# Design review: a minibinder for a DUF6911 family protein

The target is a DUF6911 family protein from Neisseriaceae, possibly a single domain of it.

Target sequence: MKNLNFGGYGILDSNERVQFPHFINPTREIIDEIVSKTVEYNRGLIGISINPEPDIGIFQLTVEYDSGNYLPLLSMYLDDGDTDIKNWIEPKNKGKNIDIGGYFYPCEFTTKNLQVIKNLLITFIEDSNLLIHIMK

Starting binder: MEESELYQLLKLLGEVRKIDKELKEILREIYDHLVFYGDAEEAIKEAKESLADFAEELKKSGIKNPEKRIETLKKFIEIAEEYLKKNQ

Modelled complex:
């Protein structure tokens, strides 16, 4: 039987880390509440993982955020055991690379739209395989 | 190009799961405490204590390549500590 572990944290402008509650099999309402809560913090991370991990396929979705920019990353195991990471692509988001958590990413991998983030996390809990068609 | 600590940890988890499921479970638990649960300092301390116990048990068991398992756990802990310093 598989469970979905949902958790994360935020870091205030003071650099204080605040741990969000950990949830097992989160609801849409919990996803909405936690994603909305992230705007209170300068940066952080939220995410969902599958337990037990599958041998092949999607095993987690993480969203690192920094200064209003959200970076969703989908992690999956390939047939050969390698790990693949897929990105959200925002083609109209052109510009310089963005600093998220001290590392630079193409800005088109990020979004400022919280509804995109909520939808990705909800899709993960309801039918994670659809994310393979949404993320690149 | 420099990969983030989280990317490095995920890559190492993937490599380990191919050859050593027991070690992968230990590393994944540390990763979860680092990323999702928030008690990473205690998890890293427990992992370091487990490393000592792990090394002793491997010597007694006669399992092949005990040094490789110990080296892998040390590498994972070092990367996890670097992540924690940057995000604490």
């Amino acid at each position: 039987m598989k469970n979905l572990n949902f958790g994360g944290y935020g870091i205030l402008d003071s650099n204080e880390r605040v741990q969000f509650p950990h949830f097992i099999n989160p609801t849409r309402e919990i996803i909405d509440e936690i994603v909305s809560k992230t705007v209170e913090y300068n940066r952080g991370l939220i995410g969902i993982s599958i337990n037990p991990e599958p041998d092949i396929g999607i095993f987690q979705l993480t969203v690192e955020y920094d200064s209003g920019n959200y970076l969703p990353l989908l992690s999956m195991y390939l047939d050969d055991g390698d790990t693949d990471i897929k990105n959200w692509i925002e083609p109209k988001n052109k510009g310089k690379n963005i600093d998220i958590g001290g590392y630079f990413y193409p800005c088109e991998f990020t979004t400022k739209n919280l509804q995109v983030i909520k939808n990705l996390l909800i899709t993960f809990i309801e039918d994670s395989n659809l994310l393979i068609h949404i993320m690149k | 190009m420099e990969e983030s600590e989280l990317y490095q940890l995920l890559k190492l988890l993937g490599e380990v799961r191919k050859i050593d499921k027991e070690l992968k479970e230990i590393l994944r638990e540390i990763y979860d405490h680092l990323v999702f649960y928030g008690d990473a300092e205690e998890a890293i301390k427990e992992a370091k204590e487990s490393l000592a116990d792990f090394a002793e048990e491997l010597k007694k068991s006669g399992i092949k390549n005990p040094e490789k398992r110990i080296e892998t756990l040390k590498k994972f802990i070092e990367i996890a500590e670097e992540y924690l310093k940057k995000n604490q």

All structures and binding outcomes here are computed predictions, not measurements.

## Step 1: E3Y

The binder's Glu3, in its N-terminal loop, only grazes target Tyr103. The predicted outcome of E3Y for engagement of the target is a large improvement, and it becomes the running best.

Tyr3 also just grazes Tyr103, while binder Lys11 gains a hydrogen bond to the backbone of target Thr83. An aromatic ring may suit this neighborhood better than an acid, but the contacts hardly explain so large a gain.

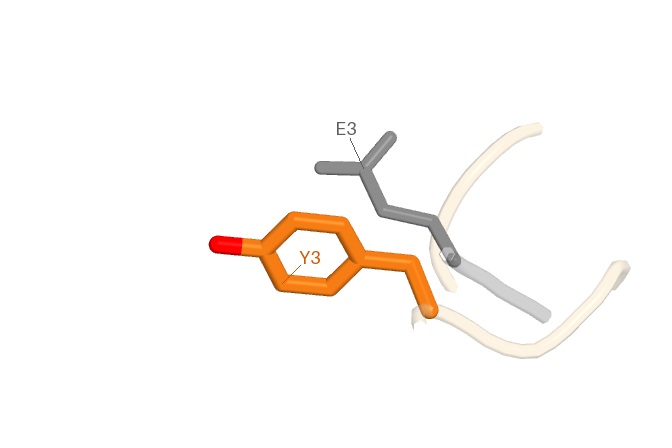
E3Y, with no target residue near enough to draw; close-ups show the old side chain in gray, the new in orange and target residues in blue. Dashes in these pictures mark polar contacts in a single prediction; the text follows the consensus of the predictions, so the two can differ.

## Step 2: K75R

Lys75, in binder helix 4, has no lasting contact with the target. Given K75R, predicted binding stays about level, and the running best stands.

Arg75 makes none either, as might be expected for a charge-preserving swap away from the interface.

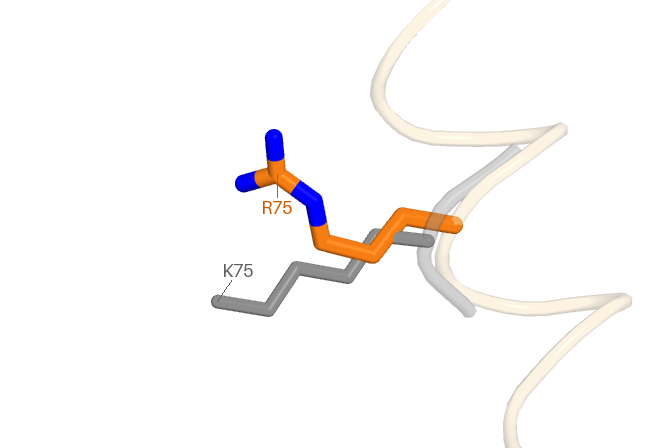
K75R, with no target residue close enough to show.

## Step 3: G38N+Y83W

Binder Gly38, in the loop after helix 2, brushes target Arg17 and Gln19, and Tyr83 in helix 4 hydrogen-bonds to target Tyr9. With G38N+Y83W in place, the binder is predicted to underperform the running best, so both are dropped.

Asn38 rests against Gln19, and Trp83 meets Tyr9 without the hydrogen bond. Losing that bond or glycine's backbone freedom could be responsible.

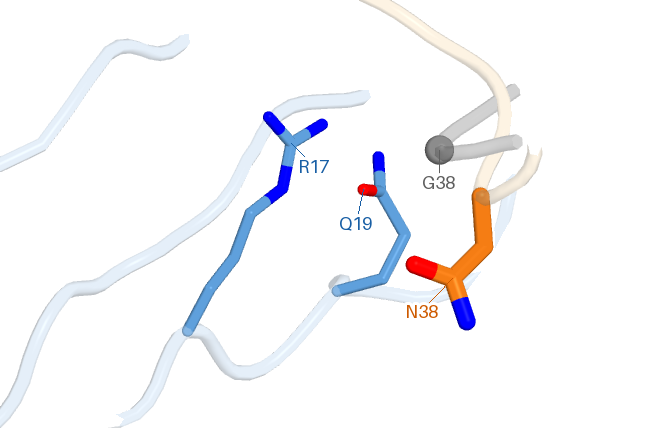
G38N beside target Arg17 and Gln19.

## Step 4: L6Y+K86E

Leu6, in binder helix 1, lightly contacts target Leu45. Lys86, in helix 4, hydrogen-bonds to target Tyr103 and makes a backbone hydrogen bond with target Arg43. When L6Y+K86E is applied, predicted binding weakens sharply, and the pair is discarded.

Tyr6 lies against target Leu45 and Thr62 and hydrogen-bonds to Gln60 and Thr62. Glu86 keeps only the Arg43 bond. The ring's bulk, the charge reversal or both may outweigh the new bonds.

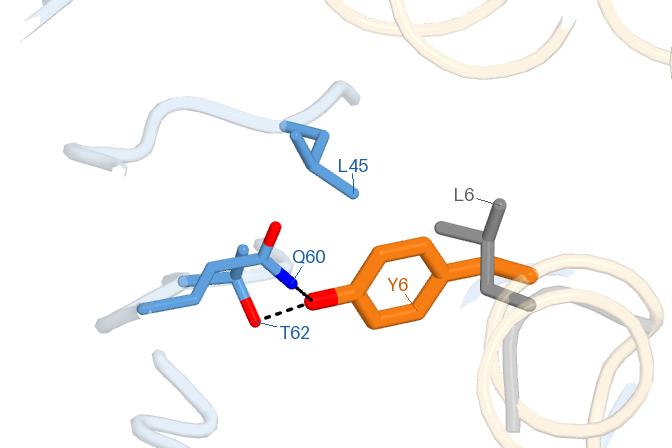
L6Y among target Leu45, Gln60 and Thr62.

## Step 5: R17L+Y83T

The binder's Arg17, in helix 1, hydrogen-bonds to the backbone of target Asp55 and leans on Tyr77. Binder Tyr83 bonds to target Tyr9. The computed outcome of R17L+Y83T is a large loss, and neither is kept.

The variant cannot be placed reliably on the target, so its contacts are unknown. Removing long polar side chains from separate sites may leave it poorly anchored.

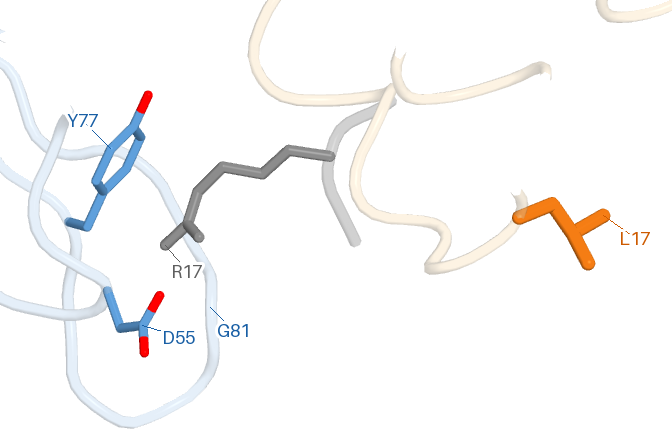
R17L laid onto the earlier design's pose, with target Asp55, Tyr77 and Gly81.

## Step 6: K18Q

Lys18, in binder helix 1, lies along target Gly81 and Asp82 and forms a salt bridge with the latter. Given K18Q, predicted binding drops, so lysine stays.

Neutral Gln18 retains only the Gly81 contact. Binder Lys11 takes up a salt bridge to Asp82, apparently without compensating, which suggests this acidic spot favors a positive charge at position 18.

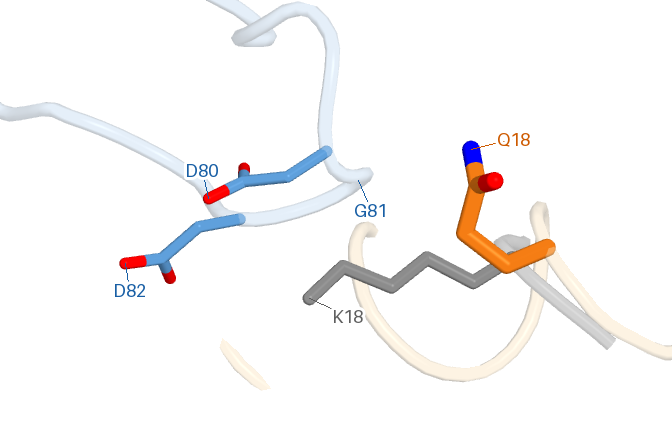
K18Q near target Asp80, Gly81 and Asp82.

## Step 7: K11H+G38F

Binder Lys11, in helix 1, bonds to the backbone of target Thr83, and Gly38 skims target Arg17 and Gln19. With K11H+G38F in place, the binder is predicted to trail the running best, which stands.

His11 loses hold of the target, perhaps for lack of reach, while Phe38 settles against Gln19. Both replacements of Gly38 add that contact and belong to losing pairs, but neither is tested alone.

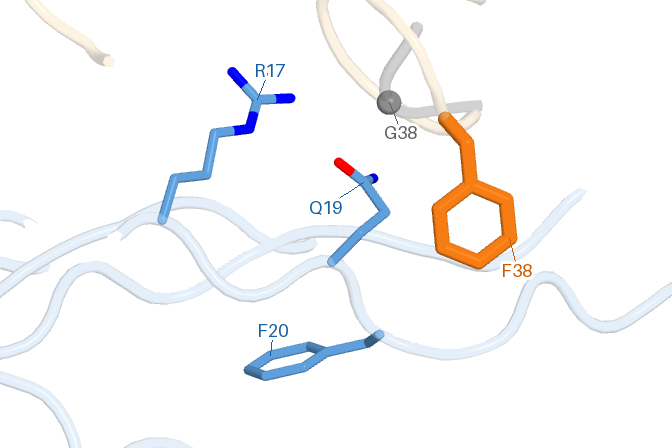
G38F with target Arg17, Gln19 and Phe20.

## Step 8: L10I

Leu10, in binder helix 1, sits against target Ile85. When L10I is applied, modelled contact with the target strengthens, giving a new running best.

Ile10 keeps that partner. Binder Leu6 now nestles against target Leu45 and Glu64, and Lys11 against Ile85. Branching closer to the backbone may seat the helix more snugly on the target's strands.

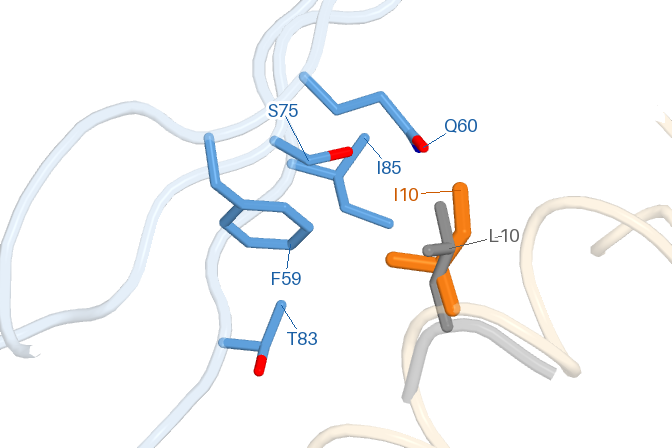
L10I amid target Phe59, Gln60, Ser75, Thr83 and Ile85.

## Step 9: L6F

Binder Leu6 now lies against target Leu45 and Glu64. The predicted outcome of L6F is a large loss, and leucine is retained.

Phe6 keeps both neighbors and adds target Thr62, so the contacts alone do not explain the result. Together with the tyrosine in step 4, it suggests that an aromatic ring fits this space poorly.

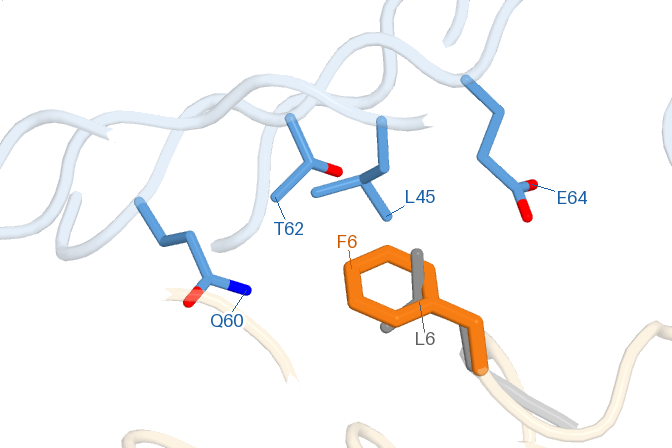
L6F with target Leu45, Gln60, Thr62 and Glu64.

## Step 10: E5N+F36Y

Glu5, in binder helix 1, lies against target Tyr103 and hydrogen-bonds to it. Phe36, in helix 2, covers target Phe6, Gly7, Gly47 and Ser49 and makes a backbone hydrogen bond with Gln19. Given E5N+F36Y, predicted binding falls, and the pair is set aside.

Asn5 keeps the bond but not the packing. Tyr36 gains hydrogen bonds to target Ser49 and Gln60 but leaves Phe6, and binder Asn87 loses its bond to target Arg43. The added hydroxyl may displace the ring, though the shorter residue 5 could equally be at fault.

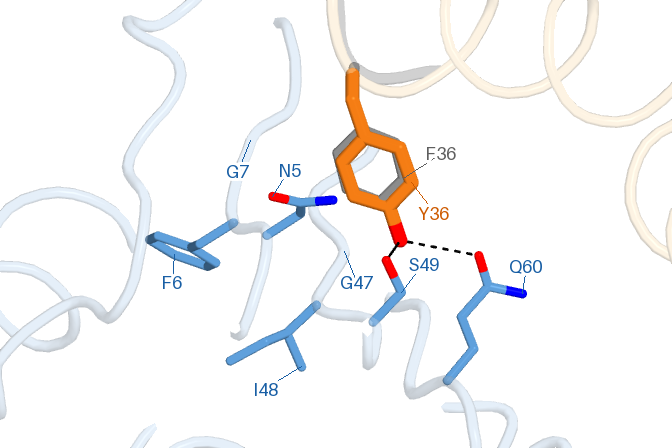
F36Y with target Asn5, Phe6, Gly7, Gly47, Ile48, Ser49 and Gln60.

## Step 11: S4G+V35I

Ser4, in the binder's N-terminal loop, rests on target Tyr103. Val35, in helix 2, only skims target Gly8, Tyr9, Arg17, Gln19 and Leu45. With S4G+V35I in place, the binder is predicted to outperform the running best and replaces it.

Gly4 makes a backbone hydrogen bond with target Tyr105, which binder Tyr3 now contacts too. Ile35 presses on Leu45 and makes a backbone bond with Gln19. Binder Phe36 gains target Asn5 and His22, while Lys86 loses its Tyr103 bond. A more flexible loop, a fuller hydrophobic contact or both could explain the gain.

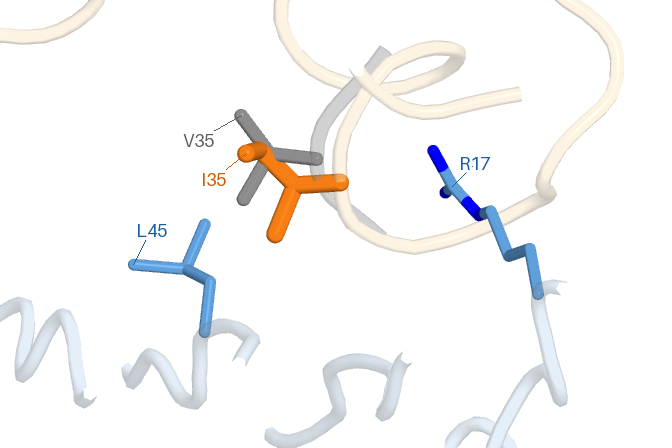
V35I beside target Arg17 and Leu45.

## Step 12: E2K+K24A

Glu2, in the binder's N-terminal loop, lies against target Tyr103. Lys24, in helix 2, forms a salt bridge with target Glu53 and a hydrogen bond with Tyr77. When E2K+K24A is applied, modelled contact weakens, so neither is carried forward.

Lys2 still meets Tyr103, but Ala24 no longer reaches the target, and binder Phe36 loses its backbone bond with target Gln19. Binder Arg17 gains a salt bridge to target Asp55. Losing Lys24's interactions is a plausible cause, though it is not isolated.

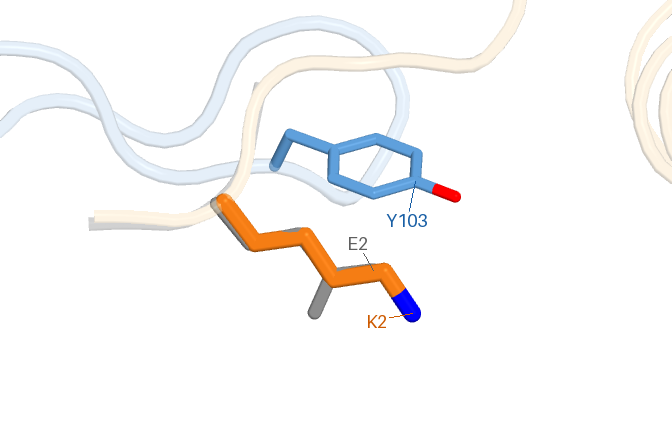
E2K next to target Tyr103.

## Step 13: M1I

The binder's Met1 lies across target Tyr105, Pro106 and Phe109. The predicted outcome of M1I is essentially no change, and methionine stays.

Ile1 keeps Pro106 and Phe109 but leaves Tyr105. The exact shape of this terminal side chain seems to matter little.

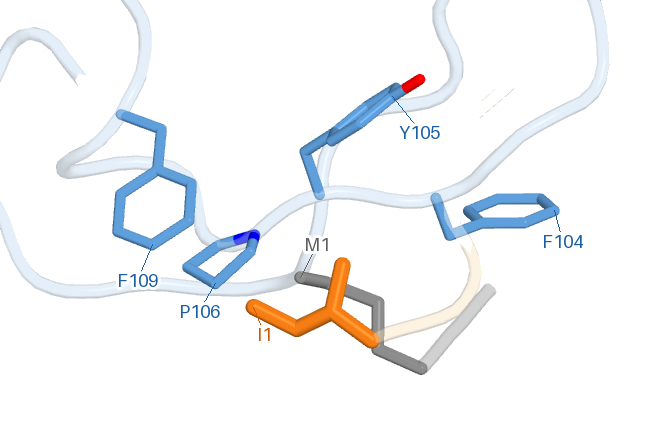
M1I with target Phe104, Tyr105, Pro106 and Phe109.

## Step 14: Y3D+E5V

Binder Tyr3 rests against target Tyr105, and Glu5 both contacts and hydrogen-bonds to target Tyr103. Given Y3D+E5V, predicted binding drops steeply, and both are rejected.

Asp3 merely grazes Tyr103, Val5 touches it without a hydrogen bond, and binder Gly4 loses its bond to Tyr105. The result fits step 1 in suggesting that position 3 prefers tyrosine to an acid, but E5V may share the blame.

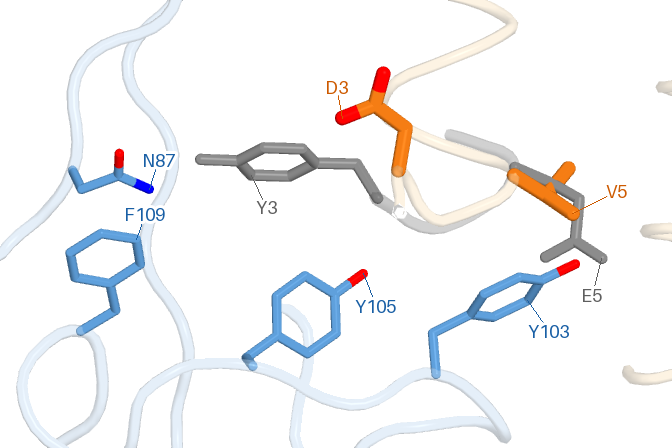
Y3D+E5V with target Asn87, Tyr103, Tyr105 and Phe109.

## Step 15: L34N

Leu34, in binder helix 2, hydrogen-bonds through its backbone to target Arg17. With L34N in place, the binder is predicted to fall short of the running best, so leucine remains.

Asn34 keeps that bond and adds a side-chain bond to Arg17, but binder Tyr83 loses its packing against target Tyr9. Leucine may help hold the neighboring binder residues in position.

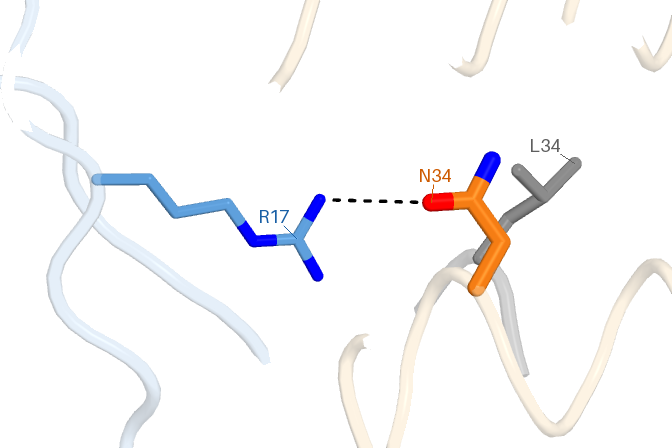
L34N beside target Arg17.

## Step 16: R28I

Arg28, in binder helix 2, forms a salt bridge with target Glu53 and a hydrogen bond with Gln60. When R28I is applied, predicted binding weakens, and arginine is kept.

Ile28 only brushes Glu53. A short, nonpolar side chain can replace neither interaction, which probably accounts for the loss.

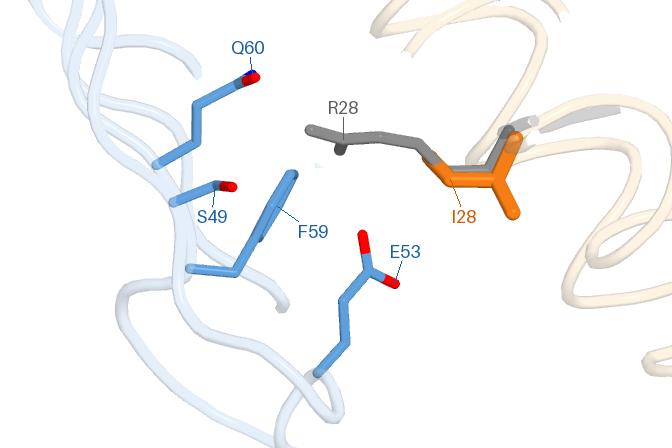
R28I with target Ser49, Glu53, Phe59 and Gln60.

## Step 17: M1N

Binder Met1 still covers target Tyr105, Pro106 and Phe109. The computed outcome of M1N is about no change, leaving the running best in place.

Asn1 makes no persistent contact, and binder Tyr3 comes away from Tyr105. These contacts appear dispensable, so Tyr3's value may lie in something other than touching Tyr105.

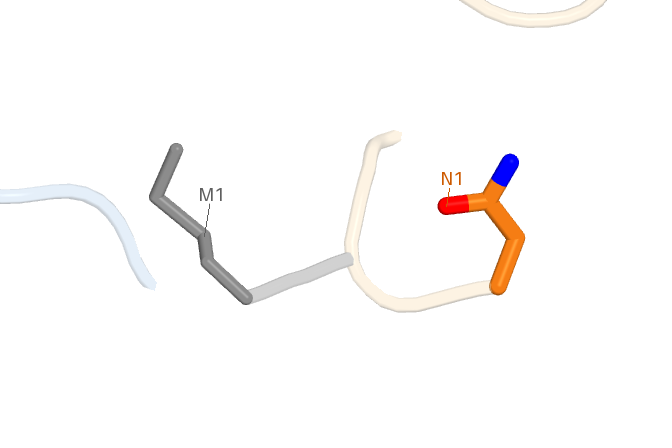
M1N with the old binder laid onto the new pose and no target residue near enough to draw.

## Step 18: L34Y

Binder Leu34 makes its backbone hydrogen bond with target Arg17. Given L34Y, predicted binding declines, and the substitution is dropped.

Tyr34 keeps that bond, adds a side-chain bond to Arg17 and lies against both it and target Tyr9. Binder Phe36 loses target Gly47, and Tyr83 again loses its packing against Tyr9. Both replacements of Leu34 disturb that packing, which may matter more than an extra hydrogen bond.

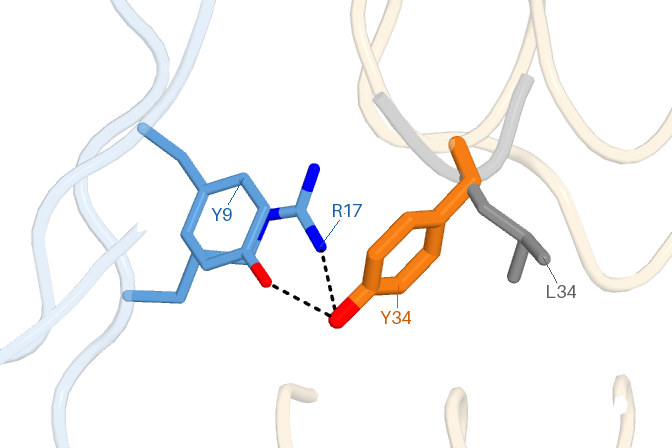
L34Y with target Tyr9 and Arg17.

## Step 19: Y37G

Tyr37, in the loop after binder helix 2, leans on target His22. With Y37G in place, the binder is predicted to outperform the running best, and the substitution is kept.

Gly37 only skims target Arg17 and Gln19. Binder Leu6 gains target Thr62, Tyr7 gains Leu73 and Phe36 loses Gly47, but the same shifts accompany the loss in step 18, so they do not explain the gain. Glycine may let the loop turn with less strain.

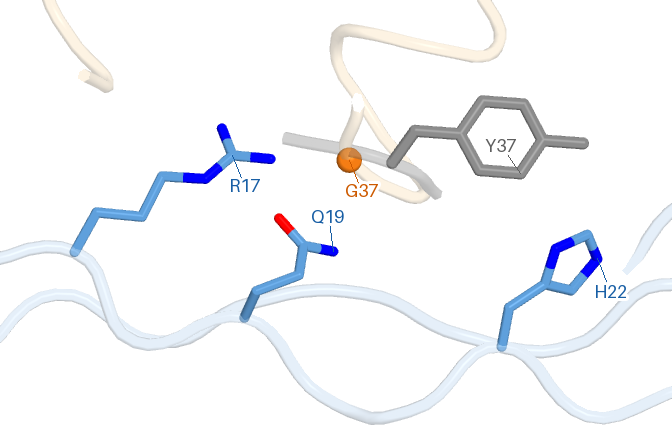
Y37G with target Arg17, Gln19 and His22.

## The final design

The best design overall carries E3Y+S4G+L10I+V35I+Y37G. It is predicted to bind far better than the starting binder, with a confidently modelled interface.

Final binder: MEYGELYQLIKLLGEVRKIDKELKEILREIYDHLIFGGDAEEAIKEAKESLADFAEELKKSGIKNPEKRIETLKKFIEIAEEYLKKNQ

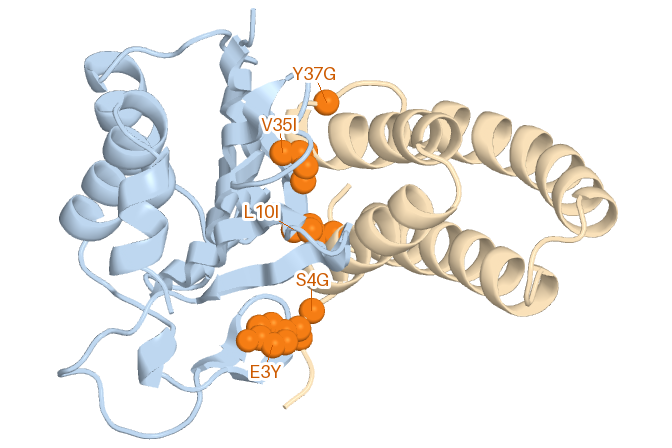
The final complex, with the target in pale blue, the binder in pale orange and side chains that differ from the start as orange spheres.

## What this target wants

Against the target's strands, the predictions favor aliphatic binder side chains: Leu6 by target Leu45, Thr62 and Glu64, and Ile10 by Ile85. Ile35 by Leu45 also fits, though it arrives alongside Gly4. They favor keeping Leu34, with positions 34 to 36 making backbone bonds to target Arg17 and Gln19, followed by glycine at 37.

Near the target's acidic residues, they favor long, positive side chains, most clearly binder Lys18 for Asp82 and Arg28 for Glu53. Around target Tyr103 and Tyr105, they favor binder Tyr3, which in the final model also hydrogen-bonds to target Asn87.

Binder Glu5, Lys11, Arg17, Lys24, Phe36, Gly38, Tyr83 and Lys86 seem worth preserving, although each is changed only as part of losing pairs. Positions 1 and 75 tolerate the substitutions tried.

The predictions disfavor aromatic rings at binder position 6, acids at 3, loss of charge at 18 or 28, and asparagine or tyrosine at 34. Extra hydrogen bonds and contacts often accompany weaker predicted binding here, so a substitution is best judged by its effect on the whole interface.